User: A phenylalanine on one of the target's helices is surrounded by side chains from a 91-residue minibinder. The target is myophilin-like isoform X2 from Mollusca, or possibly one domain of it.

Target sequence: MGLLRHVTSRSLQVISVLLKNTGLTSSDLHFRTVCFPSSSYPSPQTSTMTEKVRASKSGLGYEIEKKMENNYDKEEAAGTPEAIRVWINAIVEGIHETAASSHQADLHKWLKDGICLCKLINKLLESDGKGKISYQKKVANSFVGMANIQAYNDGCEKYGLPKESLFQSVDLWEGRKGPFLNVINGLHSLGCLANTKGKMPKYTGQLAPKADME

Starting binder: MDEFIIEMIYLIVIFAVERSREILISIVNKFIGYMKENGLNSKEIQKLYREMLDSAERYFDEGDEDAFEDLVEDMGKLLLAVIEEVRRRNQ

How should I read mutations to this binder?

Expert: Each candidate is compared with the parent sequence, the best design so far. Every structure and binding effect here is computed, and nothing is measured.

User: The first candidate is I9Q/N29K. In helix 1, I9 lies against target L18, T22 and L29; in helix 2, N29 hydrogen-bonds to target Q150 and the A147 backbone. What happens?

Expert: It is predicted to bind more tightly and becomes the parent sequence. Q9 hydrogen-bonds to target T22 and the L18 backbone, while K29 reaches a salt bridge with target D154. Either polar pairing could explain the gain.

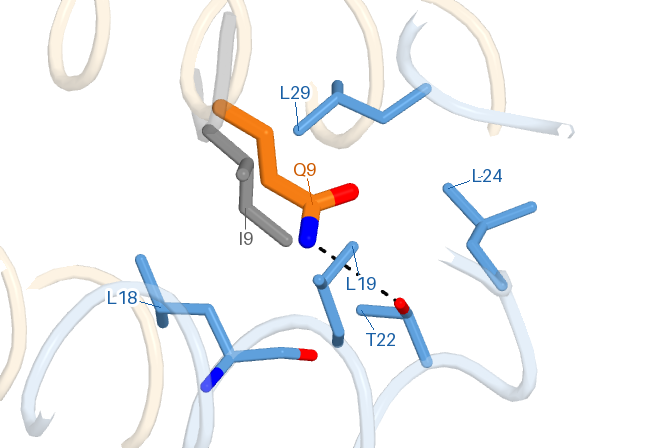
I9Q beside target L18, T22 and L29, with the old side chain gray, the new one orange and target residues blue. These views use one predicted model apiece and draw its polar contacts as dashes; the text counts only contacts that most of the models share.

User: What about E22N/I25V/R87Q? E22 grazes target P42 and Q150, I25 rests on target F143, M146, A147 and Q150, and R87 hydrogen-bonds to target N21.

Expert: The predicted effect is strongly negative, with no reliable docking. Shortening I25 may loosen a hydrophobic patch, but the three mutations cannot be separated.

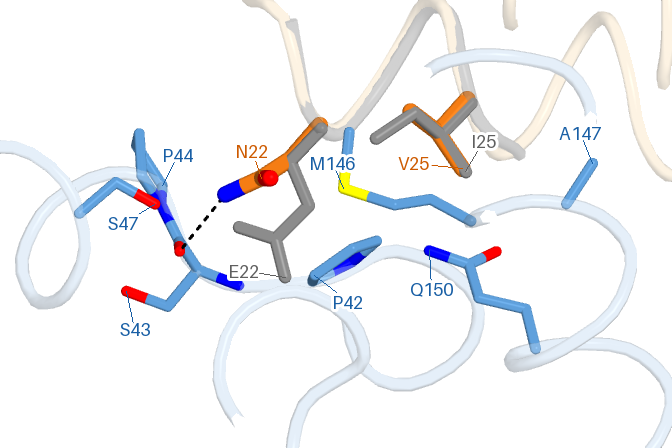
I25V and E22N near target P42, M146, A147 and Q150.

User: And V13I/S26T/E69Y? V13 touches target I15 and L29, S26 hydrogen-bonds to target Q150, and E69, in helix 4, to target T8 and S11.

Expert: This outperforms the parent sequence in silico, so all three carry forward. The binder shifts: I13 and T26 keep those partners, while Y69 trades the hydrogen bonds for packing on target R10 and S11. The contacts offer no clear explanation.

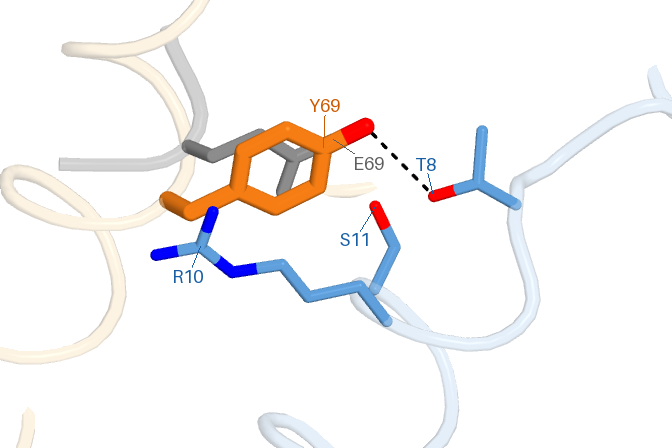
E69Y beside target T8, R10 and S11.

User: Next is E57K/D61W, in helix 3. E57 brushes target N141 and F143, and D61 brushes target S142 and F143.

Expert: By the model, it is far less likely to bind, and its placement is uncertain. Reversed charge or added bulk may disturb this edge of the site.

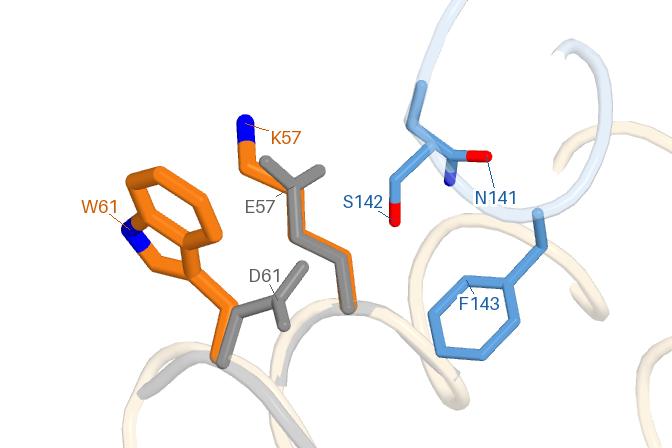
D61W/E57K, overlaid on the parent's pose, near target N141, S142 and F143.

User: What does D61A do alone, removing that light touch on target S142 and F143?

Expert: It is predicted to destabilize the complex greatly. A61 has no lasting partner, and binder K29 loses its packing on target D154. The aspartate's polar group may matter more than its faint contacts suggest.

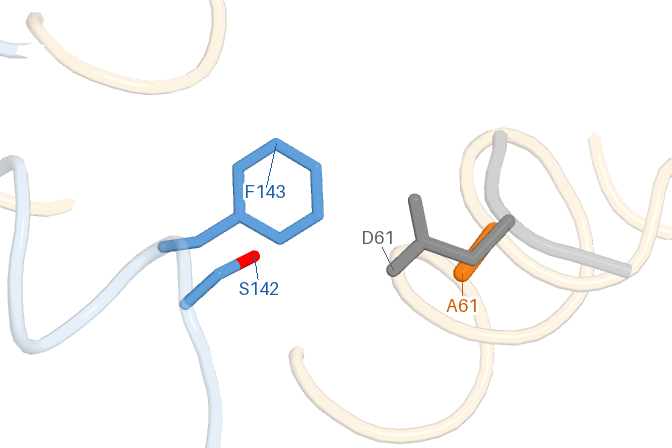
D61A beside target S142 and F143.

User: E7M/E57L/D61N changes the same helix 3 pair, plus E7, which has no consistent target contact.

Expert: The candidate underperforms badly in silico and finds no dependable pose. Removing three negative charges may contribute, though no single mutation can be blamed.

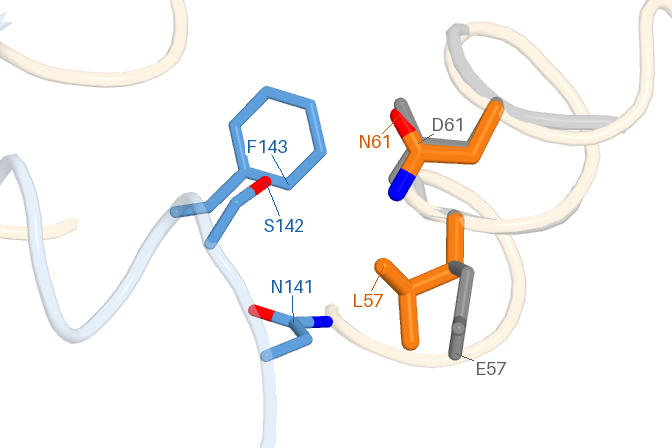
E57L and D61N, overlaid on the parent's pose, near target N141, S142 and F143.

User: How about Y69D, replacing the ring that lies on target R10 and S11?

Expert: Weaker binding is predicted. The binder moves and D69 hydrogen-bonds to target T8 and S11, so the contacts alone do not explain the loss.

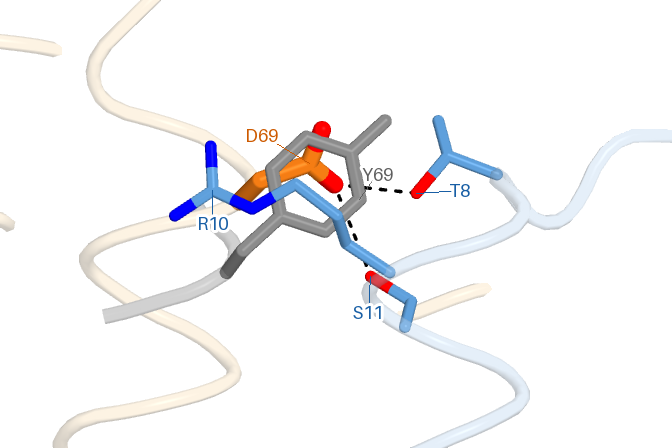
Y69D beside target T8, R10 and S11.

User: And Y69W, a larger ring at the same spot?

Expert: It is predicted to bind much more weakly. The pose changes, W69 finds no stable contact, and binder V72 leaves target V14. Tryptophan may be too bulky here.

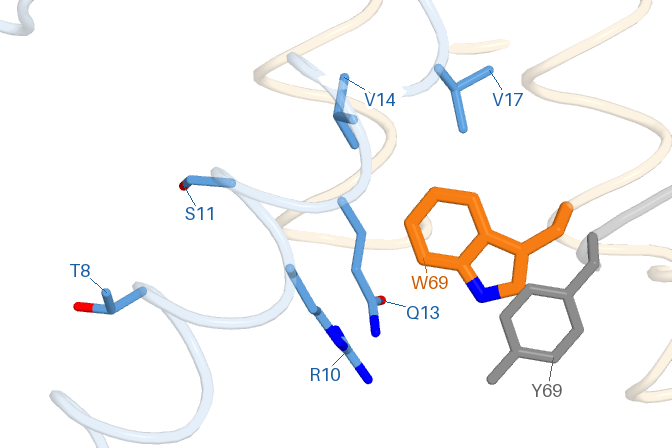
W69 from the Y69W mutation, with target T8, R10, S11 and V14.

User: Now V17A/M35R/G76V. V17 touches target L4, M35 has no regular partner, and G76 scarcely reaches target L18.

Expert: The predicted effect is positive, making this the parent sequence. In a shifted pose, A17 meets target L3, R35 hydrogen-bonds to target Q136, and V76 covers target V14 and L18. Filling the space beside glycine plausibly helps, although the credit cannot be divided.

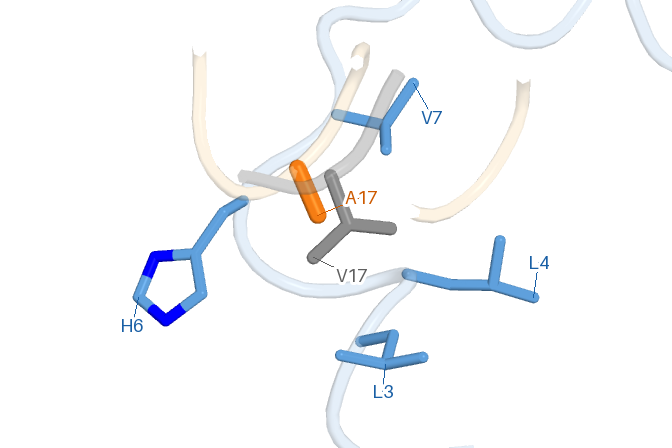
V17A near target L3, L4, H6 and V7.

User: R21Y/E22W/K30F puts aromatics on helix 2. R21 leans on target F143, E22 on target P42, and K30 has no persistent contact.

Expert: The model makes it much less likely to bind and cannot place it with confidence. The rings may crowd the interface, or the lost charges may matter.

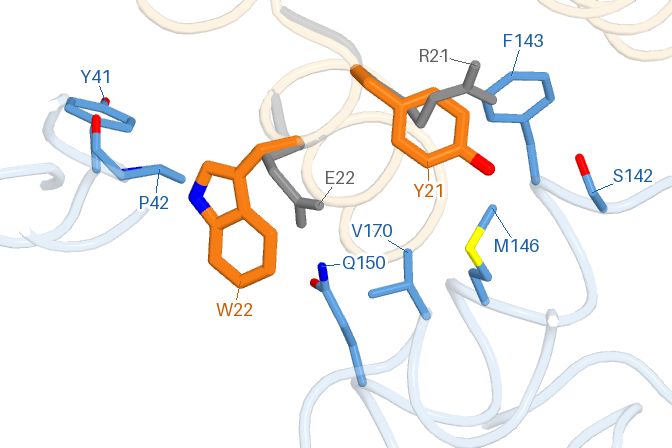
E22W and R21Y, overlaid on the parent's pose, near target P42, F143 and M146.

User: What of Q9V/F60L/Y69S? Q9 hydrogen-bonds to target T22, F60 lies against target F143, and Y69 now touches target T8 and R10.

Expert: It underperforms by a wide margin in silico. V9 cannot make that hydrogen bond, and S69 retains only target R10. As the binder shifts, its R21, L24 and L60 all lack contact with target F143, suggesting that losing this cluster is costly.

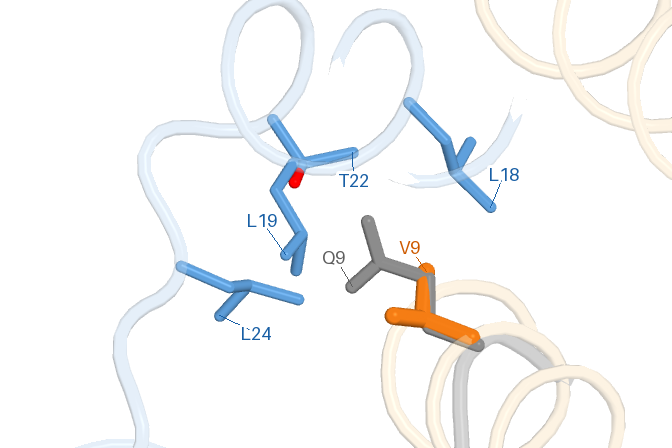
Q9V, with the old binder overlaid on the new pose, beside target L18, T22 and L24.

User: Then E3T/L24F/D61Q? E3 has no stable partner, binder L24 touches target F143, and D61 skims target S142 and F143.

Expert: Predicted binding is about the same, so the parent sequence stays. F24 and Q61 contact target F143, and Q61 hydrogen-bonds to target S142, but binder R21 and V28 lose F143. Gains and losses may cancel.

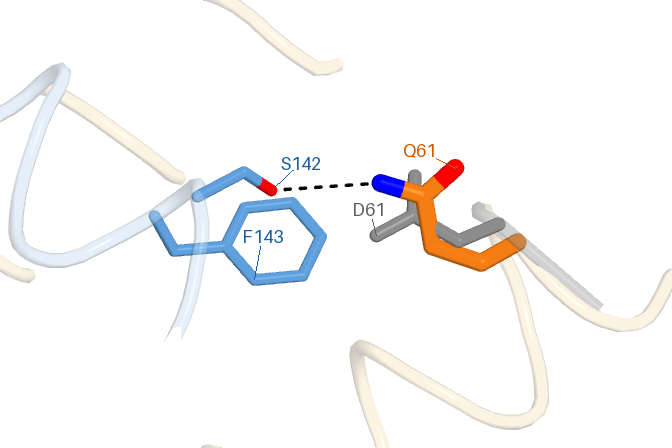
D61Q beside target S142 and F143.

User: Consider R21L/E37R. R21 rests on target F143, and E37 just reaches target S134.

Expert: It is predicted to destabilize the complex severely. L21 still touches target F143, but R37 has no firm partner, and binder A16, V28 and Y49 lose contacts as the pose moves. Either charge change could be responsible.

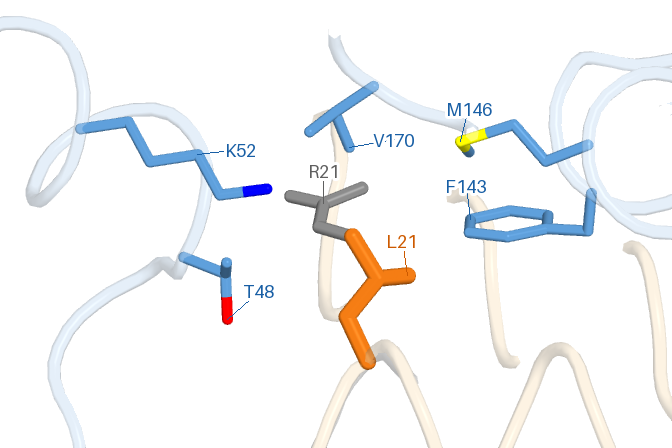
R21L, with the old binder overlaid on the new pose, near target F143 and M146.

User: What does Y69D do in the current parent sequence, where Y69 lies on target T8 and R10?

Expert: Here it is predicted to bind more tightly and is kept. D69 again hydrogen-bonds to target T8 and S11, while binder F68 gains target T8 and V72 gains target S11 and I15. Since this mutation underperforms in the earlier background, V17A/M35R/G76V probably seats the binder in a way that suits aspartate.

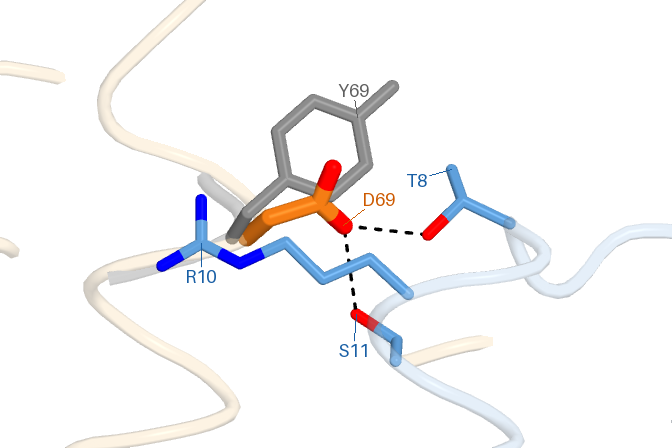
Y69D with target T8, R10 and S11.

User: And E7F/K36F? E7 grazes target F36, while K36 touches target S134.

Expert: The predicted effect is negative. Binder F7 packs against target F36, and binder F36 against target S134, Y135 and Q136. The extra contact brings no benefit, perhaps because these loops are poor sites for burying rings.

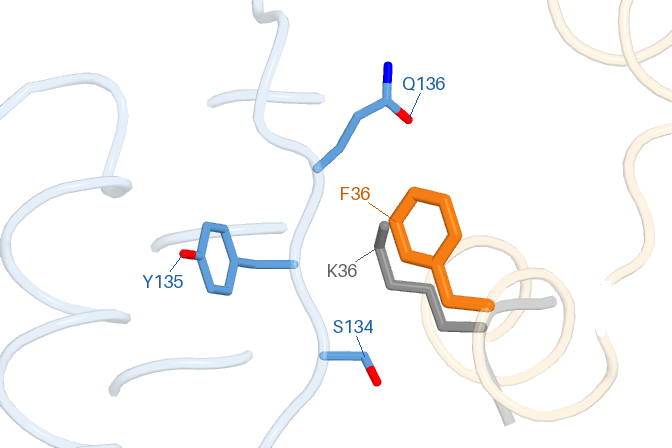
K36F beside target S134, Y135 and Q136.

User: What about V28Y? V28 sits against target F143 and A147.

Expert: Much weaker binding is predicted, with no credible docking. Tyrosine probably overfills a space that fits valine.

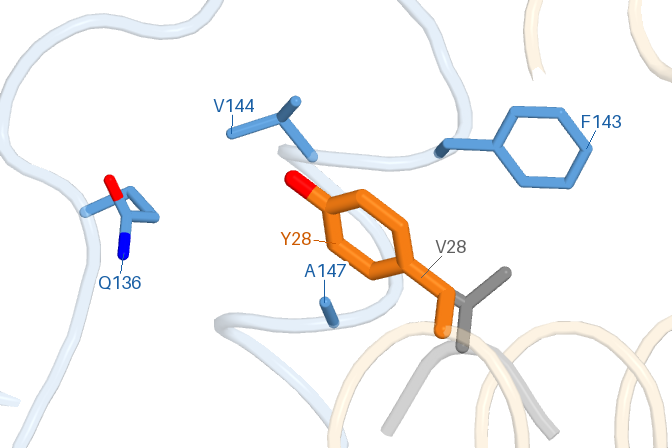
V28Y near target Q136, F143, V144 and A147.

User: How does L24F/I32M/E57D fare? Binder L24 touches target F143, I32 lies on target Y135 and Q136, and E57 brushes target N141 and F143.

Expert: By the model it is far less likely to bind, and no pose is trustworthy. L24F also appears in a neutral candidate, which casts suspicion on the other two mutations or the combination.

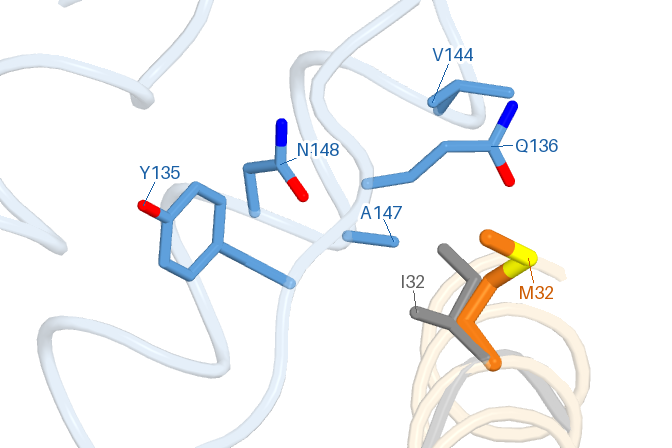
I32M, overlaid on the parent's pose, near target Y135, Q136 and V144.

User: Which design is best overall?

Expert: The one carrying I9Q/V13I/V17A/S26T/N29K/M35R/E69D/G76V. It far outperforms the start in silico, with a confidently modelled interface.

Final sequence: MDEFIIEMQYLIIIFAAERSREILITIVKKFIGYRKENGLNSKEIQKLYREMLDSAERYFDEGDEDAFDDLVEDMVKLLLAVIEEVRRRNQ

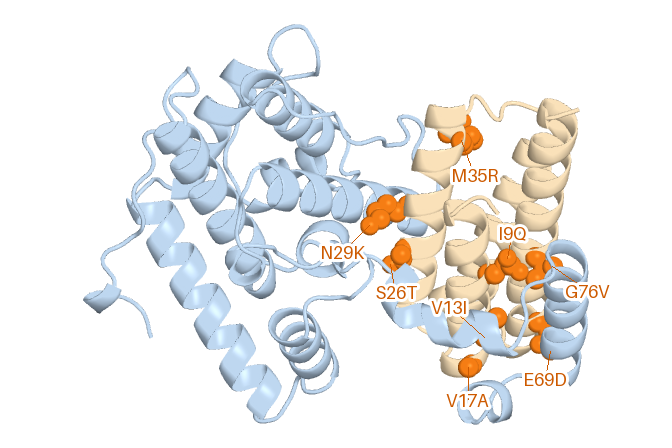
The final complex, with the target pale blue, the binder pale orange and side chains that differ from the start as orange spheres.

User: So what does this target want from a binder?

Expert: The predictions favor close hydrophobic packing in two regions. Target F143 is enclosed by binder R21, L24, I25, V28, A56 and F60, with position 28 best kept compact. Along target V14, I15 and L18, they favor aliphatic side chains such as binder I13, V72, V76, L79 and L80.

Around these, the favored design places polar partners: Q9 for target T22, K29 for target D154, R35 for target Q136, D61 for target S142 and R87 for target N21. Binder D70 and E73 pair with target R10, while D69 suits target T8 and S11, depending on the background. Many of these roles are read from the modelled structure and never isolated by a single mutation.

The predictions most directly disfavor tyrosine at binder position 28, tryptophan at 69 and alanine at 61. Combinations that swap charged residues for aromatics, or that change E57, also underperform in silico.